The surface this antibody Fv covers is a patch of strands and one short loop on FlgD, the basal-body rod modification protein of Planctomycetaceae. Several glutamates lie around a largely nonpolar stretch with exposed backbone. Nothing here has been made or assayed: the structures and the effects on binding are all predictions.

The target sequence: MAVDGIGGSSSTGGTSAVDVVDPDKVGFNGLTAESFMKLLITELQNQDPTEPLGNEQLLAQISSMRELQSNIELSDTLKAITTGQSLTQAAGLIGKEVEGQEGQQNPVAGVVERAFVRDGKSYVGIGAFELPVSAITSVQEPASV

The starting Fv: VH: DVQLQESGPSLVKPSQTLSLTCSVTGDSTRLYEWSWIRKFPGNRLEYMGYVFKSGDTNYNPSLKSRISITRDTSKNQYYLDLNSVTTEDTATYYCANLTYFYWGQGTLVTVSA VL: DIVLTQSPATLSVTPGNSVSLSCRASQSISNYLHWYQQKSHESPRLLIKYASTLESGIPSRFSGSGSGTDFTLSINSVETEDFGMYFCQQSFQALVTFGGGTKLEIK

The predicted pose of the binder on its target:
Amino acid sequence: MAVDGIGGSSSTGGTSAVDVVDPDKVGFNGLTAESFMKLLITELQNQDPTEPLGNEQLLAQISSMRELQSNIELSDTLKAITTGQSLTQAAGLIGKEVEGQEGQQNPVAGVVERAFVRDGKSYVGIGAFELPVSAITSVQEPASV
Amino acid sequence: DVQLQESGPSLVKPSQTLSLTCSVTGDSTRLYEWSWIRKFPGNRLEYMGYVFKSGDTNYNPSLKSRISITRDTSKNQYYLDLNSVTTEDTATYYCANLTYFYWGQGTLVTVSA
Amino acid sequence: DIVLTQSPATLSVTPGNSVSLSCRASQSISNYLHWYQQKSHESPRLLIKYASTLESGIPSRFSGSGSGTDFTLSINSVETEDFGMYFCQQSFQALVTFGGGTKLEIK
């Protein structure tokens, strides 16, 4: 699990302290759990019992990282719920006559035969064609035979 | 099963309107798209456009000023009109449903004086 | 506008040999590429749908491969009835387009 947020904290508190910035291109997940544990162990080994402020800042940083991890997990959970709802919405269209257009070109019409998700978006399939659910402009029951 | 059949004149004079009919028989309840395609003497295929069962159309931009595709759902017939034809419009014309790959037999239309 | 470029334009082959026909799309079209055979005075005949799915009734010597922009139709051990025109067609956009065709002829 990669954890970002090296508080490359200085021993002098939060004023103009220089943080160690991981050049990792993964964004807010640039700090790995192993590297964080190594920093924590090093800090505890070098602790001055008469100046506990370093530990207090480190604990605050750990709290912030846990909050970030929780937010990431919440975001992932919301994406899974949204994807599930999008698939349910698309699956409800199976057997319905739809018409739609992605952008200003490529209108598609027909009776939906399949529903699927690709890249977080829901689609319906109509024979050889597909149409994003977001591009559907009308839905109706097909004419009976 | 679904069958498509093109019909219309085999000879059209320049500057006139080429009019063709696609008649559809069989169980076409799930078919909503009706396309026209033509094949030129050099074996080049050109997609002309389509009409939906709803009446909405979309045309190849190269033909947009001259083409009209319409339908009569009560007769299960779909129509191609191509205005102001020239000898370059001589081709075999097909109606098709490309959603499920149904093709008509094709009809050769020659444009000559 | 999706342009499909077929190559070669003409392919001469002795019956019994195997051939491959290429279709290249100007943009990714996933697997929405279909192959047709057209003999003189006939309608196009669907061979392969969705890049690799053999249409019912088509001999197993035909196969398709590829996705995205590069697609191949393969004919293993060409027979005399296989000569004619071959077209690819995309359905990624509803205003479909066809390739320019490959003529397969006897060497």

Numbering runs sequentially along each chain, and residues without a chain label belong to the target. At the start, heavy-chain CDR-H1 and CDR-H2 lie along the strands from Glu97 to Glu113, while CDR-H3 and the light chain surround the Gly127–Ala128 loop and neighboring Phe129. Each variant is built on, and compared with, the best design so far, which we call the reference.

We begin with light-chain Y32K + Q93R, which ranks about level with the reference. Light-chain Tyr32 in CDR-L1 rests against Ala128 and hydrogen-bonds to Glu130. Lysine makes a salt bridge to Glu130, but leaves Ala128 and sits near the positive Arg114, so gain and cost may cancel. Light-chain position 93 trades Asn106 for Gln105. Neither substitution is kept.

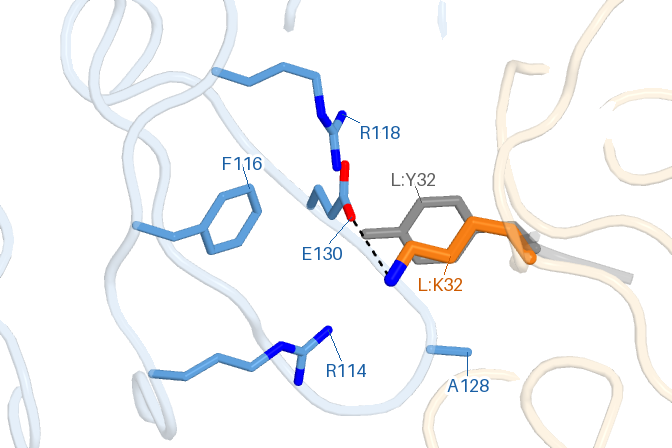
Light-chain Y32K near Arg114, Ala128 and Glu130, with the old side chain gray, the new one orange and the target blue. Here and below, any dashes link polar atoms that lie close in one sampled model; the description keeps to bonds found in a majority of the models.

Heavy-chain Y50I + L98I with light-chain S91D is predicted to bind far worse, and has no reliable placement. In the reference, heavy-chain Tyr50 hydrogen-bonds to the backbone of Pro107 and light-chain Ser91 to that of Ala128, while heavy-chain Leu98 only grazes the target. Isoleucine cannot make the first bond, and aspartate would bring charge beside Ala128 and Phe129. Either could be responsible.

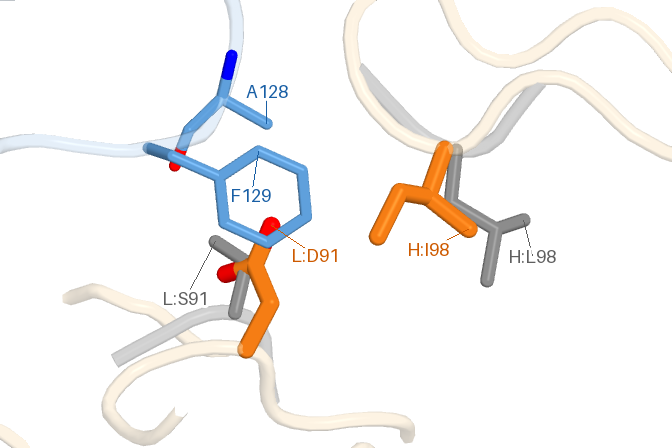
Light-chain S91D and heavy-chain L98I by Ala128 and Phe129, overlaid on the reference pose.

Heavy-chain Y50L + F52M + Y100H also ranks far lower, with its position uncertain. It replaces heavy-chain Tyr50 on Pro107, heavy-chain Phe52 along Pro107 to Ala109, and heavy-chain Tyr100, which hydrogen-bonds to Glu113. Losing both tyrosine hydroxyls plausibly hurts, though we cannot divide the blame.

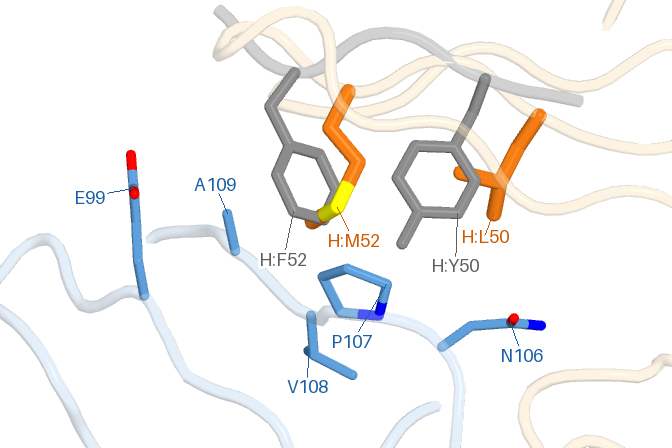
Heavy-chain F52M and Y50L beside Pro107, Val108 and Ala109.

With heavy-chain E33Q and light-chain A94N, predicted binding is essentially unchanged. Heavy-chain position 33 just brushes Phe129 either way. The light-chain asparagine keeps contact with Asn106, reaches Phe129 and hydrogen-bonds to the Pro107 backbone. The added contacts bring no evident benefit, and the reference stays.

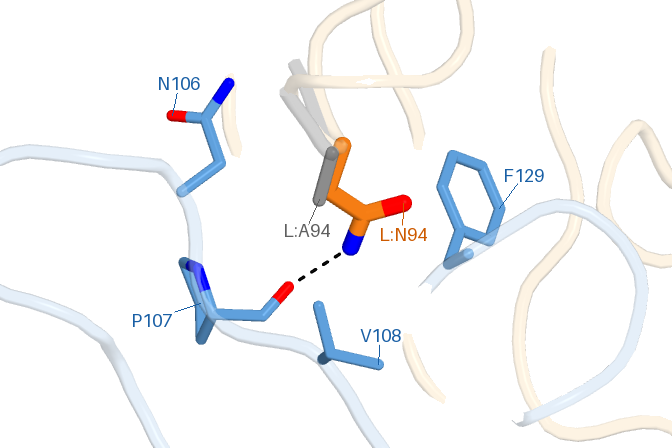
Light-chain A94N among Asn106, Pro107, Val108 and Phe129.

Next, heavy-chain T29S + Y32F + D56R is predicted to bind better. Heavy-chain Asp56 in CDR-H2 sits close to Glu99, acid against acid. Arginine turns that into a salt bridge, hydrogen-bonds to Gln101 and leans on Pro107. Heavy-chain Phe32 gives up a hydrogen bond to Glu97 but adds contact with Ala109, and heavy-chain Ser29 lets go of Val145. The charge reversal is the likeliest explanation, although it is not isolated. This variant becomes the reference.

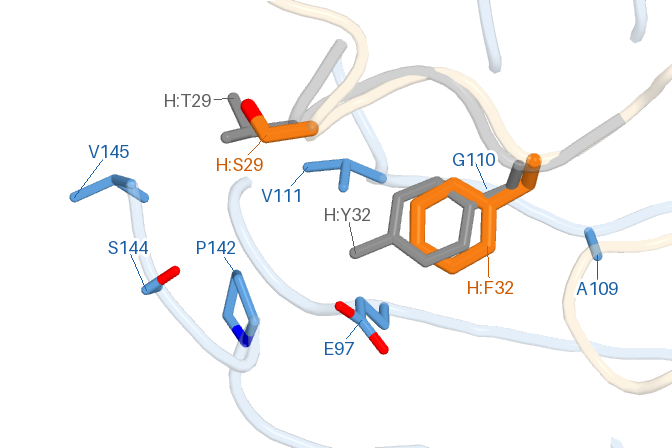
Heavy-chain Y32F and T29S, with Glu97, Ala109, Val111 and Val145.

For heavy-chain R30K + T99V, predicted binding is much weaker, and no dependable structure emerges. Heavy-chain Arg30 forms a salt bridge with Glu113, and heavy-chain Thr99 in CDR-H3 nestles against Ile126 and Phe129, bonding backbone to backbone with Ala128. Both substitutions look conservative, but lysine has less reach than arginine and valine lacks threonine's hydroxyl, either of which may matter.

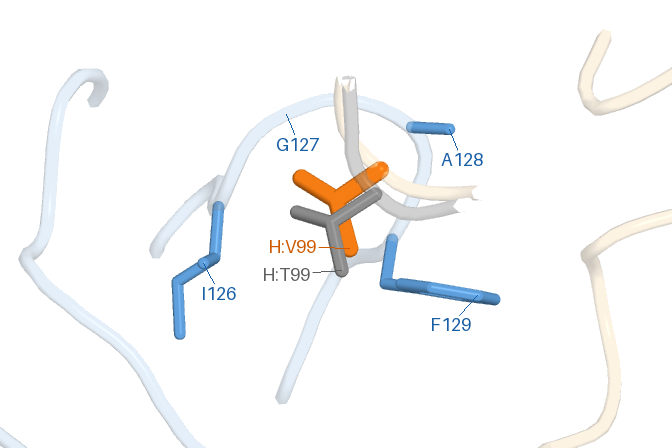
Heavy-chain T99V beside Ile126 to Phe129, overlaid on the reference pose.

Light-chain Q93R + L95F, both in CDR-L3, ranks higher. Light-chain Gln93 by now only skims Phe129, whereas arginine settles against Asn106. Light-chain Leu95 has no consistent contact, and phenylalanine lightly meets Gln105 and Asn106. Alongside, light-chain Ala94 gains a backbone hydrogen bond with Asn106, and heavy-chain Phe52 reaches Glu99. A closer fit along this edge may explain the gain, and both substitutions are carried forward.

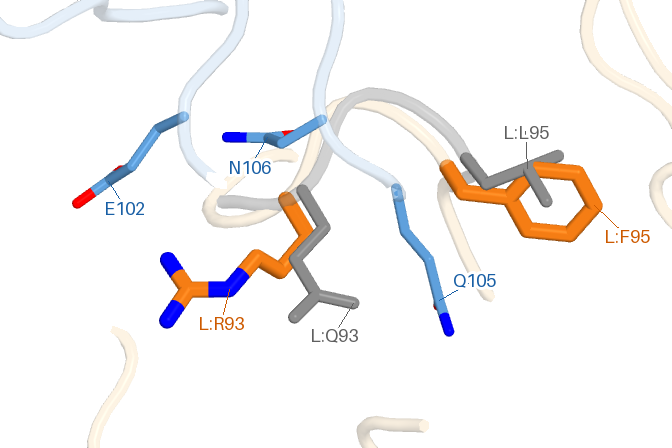
Light-chain Q93R and L95F near Glu102, Gln105 and Asn106.

Heavy-chain L98Y + T99L with light-chain Y50K is predicted to bind worse. The pose moves: heavy-chain Tyr98 hydrogen-bonds to the Pro107 backbone, while heavy-chain Tyr50 loses its bond there. Heavy-chain Leu99 abandons Ile126 and the Ala128 backbone for Val108 and Ala109. Light-chain Tyr50 bonds to the backbone of both Gly127 and Ala128, but lysine holds only Ala128. The bulkier CDR-H3 seems to displace the Fv, and a new salt bridge from heavy-chain Lys53 to Glu97 does not compensate.

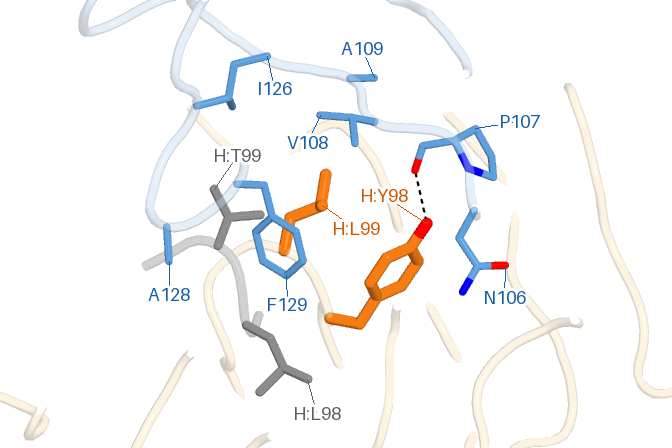
Heavy-chain T99L and L98Y, with Pro107, Val108, Ile126 and Phe129.

Pairing heavy-chain L98Y with light-chain Y32R gives much weaker predicted binding and no trustworthy pose. Tyrosine may again crowd the space where heavy-chain Leu98 skims Ala128 and Phe129. Arginine, meanwhile, replaces the light-chain ring that lies on Ala128 and Glu130, and would put positive charge near Arg114.

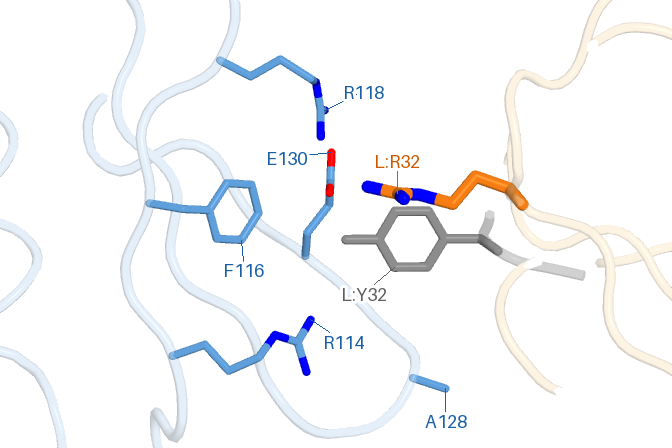
Light-chain Y32R near Arg114, Ala128 and Glu130, overlaid on the reference pose.

Heavy-chain Y50K with light-chain Y32F ranks far lower, and cannot be placed with confidence. Lysine takes away the ring against Pro107, while phenylalanine keeps its ring but cannot hydrogen-bond to Glu130. All three variants that replace heavy-chain Tyr50 have fared badly, which suggests that it matters.

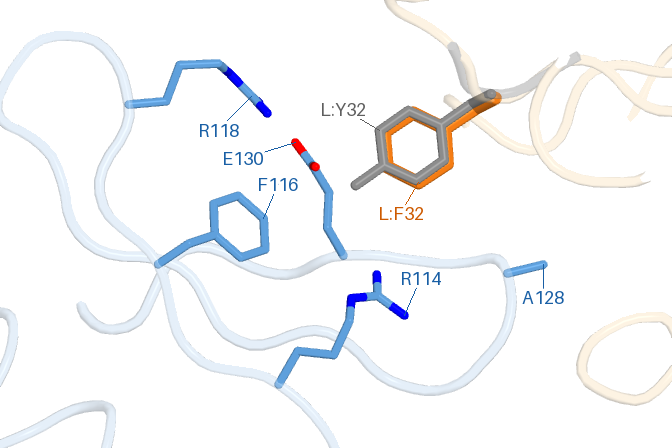
Light-chain Y32F near Arg114, Ala128 and Glu130, overlaid on the reference pose.

Predicted binding is stronger for heavy-chain E33Q + F52L with light-chain N31S. Heavy-chain Leu52 covers the same residues as phenylalanine, Glu99 and Pro107 to Ala109. Heavy-chain Gln33 still only brushes Phe129, and light-chain position 31 stays clear of the target. Asn106 gains a hydrogen bond from heavy-chain Asn58 and loses the one with light-chain Ala94. These contacts do not really explain the improvement. Removing an acid near an acidic surface might help, though heavy-chain E33Q gave no gain in its earlier pairing. This is our new reference.

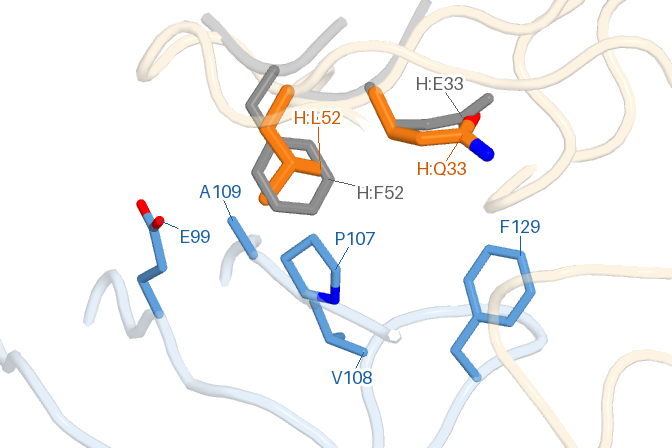
Heavy-chain F52L and E33Q, with Glu99, Pro107, Ala109 and Phe129.

Heavy-chain L52F + Y100F with light-chain Y32W is predicted to bind much worse, leaving the complex poorly defined. Earlier references accommodate heavy-chain Phe52, so suspicion falls on the two tyrosines. Heavy-chain Tyr100 hydrogen-bonds to Glu113, and light-chain Tyr32 now to both Arg114 and Glu130. Neither replacement ring carries a hydroxyl.

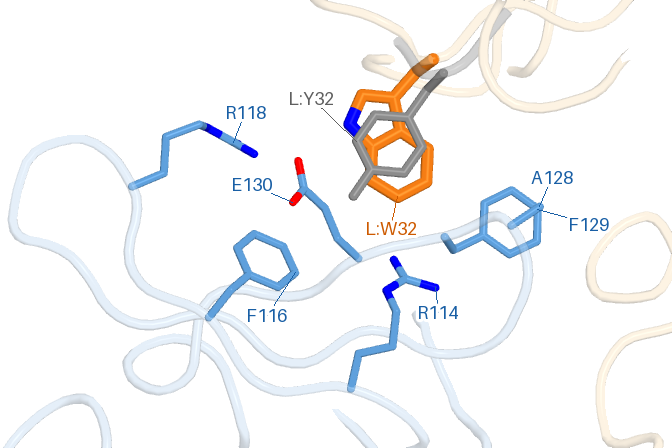
Light-chain Y32W near Arg114, Phe129 and Glu130, overlaid on the reference pose.

Heavy-chain F32V with light-chain Y32D + A94L ranks far below the reference, again without a credible pose. Valine is probably too small to span Glu97, Ala109 and Gly110 as the heavy-chain ring does. Aspartate would face Glu130 with like charge, and leucine adds bulk where light-chain Ala94 lightly meets Asn106 to Val108.

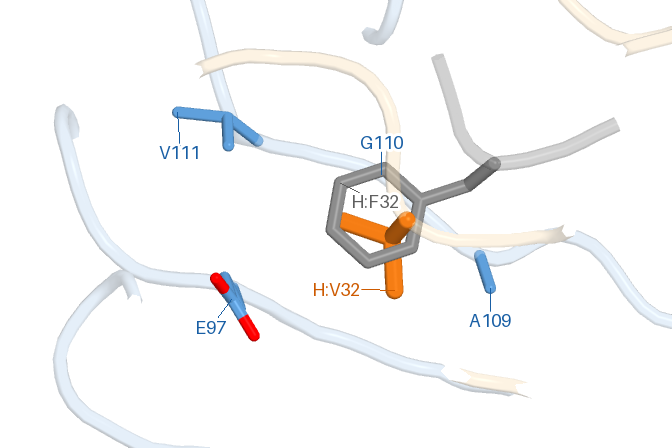
Heavy-chain F32V beside Glu97, Ala109, Gly110 and Val111.

With heavy-chain L52F and light-chain Y32R + Y50F, predicted binding is far weaker. Light-chain Arg32 forms a salt bridge with Glu130, but loses Ala128 and trades a hydrogen bond to Arg114 for likely repulsion. Light-chain Phe50 stays on Ala128 without the bonds to the loop backbone. Heavy-chain Phe52 misses Glu99, and heavy-chain Ser54 loses its bond there. Since light-chain Lys32 was tolerated with similar contacts, these other losses probably contribute.

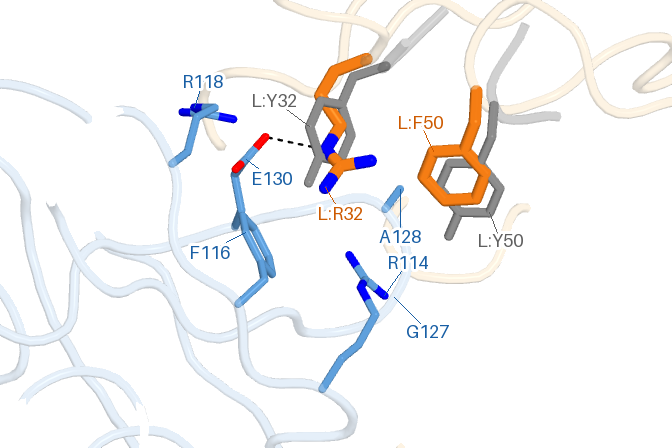
Light-chain Y32R and Y50F, with Arg114, Gly127, Ala128 and Glu130.

Heavy-chain R56N + T99V with light-chain F95L also ranks far lower. Heavy-chain Asn56 hydrogen-bonds to Glu99, but gives up the salt bridge and the contacts with Gln101 and Pro107, while heavy-chain Asn58 loses its bond to Asn106. Heavy-chain Val99 keeps threonine's contacts, and light-chain position 95 remains marginal. The lost arginine is the visible suspect, yet valine appears in an earlier steep drop and may carry a cost that contacts do not reveal.

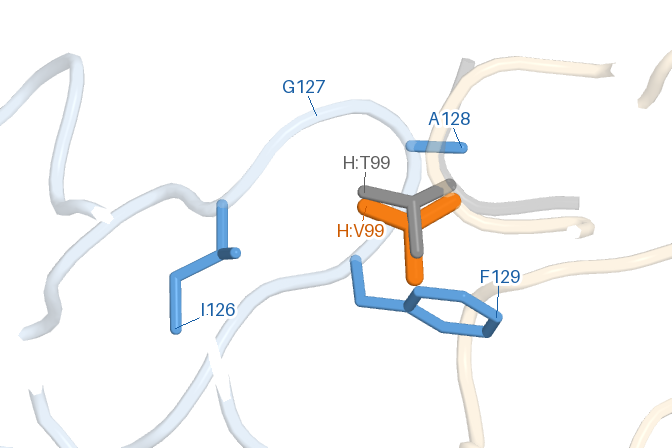
Heavy-chain T99V beside Ile126, Gly127, Ala128 and Phe129.

The best design therefore carries heavy-chain T29S + Y32F + E33Q + F52L + D56R and light-chain N31S + Q93R + L95F. It ranks far higher than the start, and its interface is predicted with confidence.

Its sequence: VH: DVQLQESGPSLVKPSQTLSLTCSVTGDSSRLFQWSWIRKFPGNRLEYMGYVLKSGRTNYNPSLKSRISITRDTSKNQYYLDLNSVTTEDTATYYCANLTYFYWGQGTLVTVSA VL: DIVLTQSPATLSVTPGNSVSLSCRASQSISSYLHWYQQKSHESPRLLIKYASTLESGIPSRFSGSGSGTDFTLSINSVETEDFGMYFCQQSFRAFVTFGGGTKLEIK

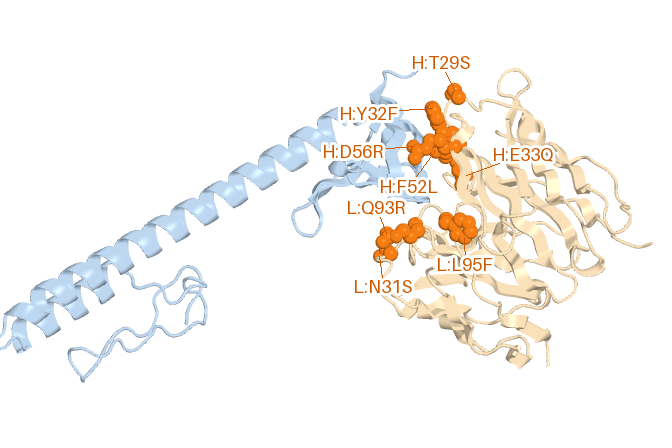
The final complex, target pale blue and binder pale orange, with side chains that differ from the start as orange spheres.

So what does this target want? Substitutions came in groups, so each lesson is an inference. The predictions favor arginine opposite its glutamates: heavy-chain Arg56 at Glu99 and heavy-chain Arg30 at Glu113. They favor tyrosine where a ring and a hydroxyl can both work: heavy-chain Tyr50 at Pro107, heavy-chain Tyr100 at Glu113, light-chain Tyr50 at the loop backbone, and light-chain Tyr32 between Arg114 and Glu130. Around Ala128 and Phe129, they favor small side chains at heavy-chain Thr99 and light-chain Ser91. Along Pro107 to Gly110, nonpolar cover from heavy-chain Leu52 and Phe32 suits the surface, and light-chain Arg93 with Phe95 is favored at the edge.

The predictions argue against acids facing Glu99 or Glu130, added bulk at heavy-chain positions 98 and 99, and seemingly gentle substitutions that remove a hydroxyl from the interface threonine or those four tyrosines.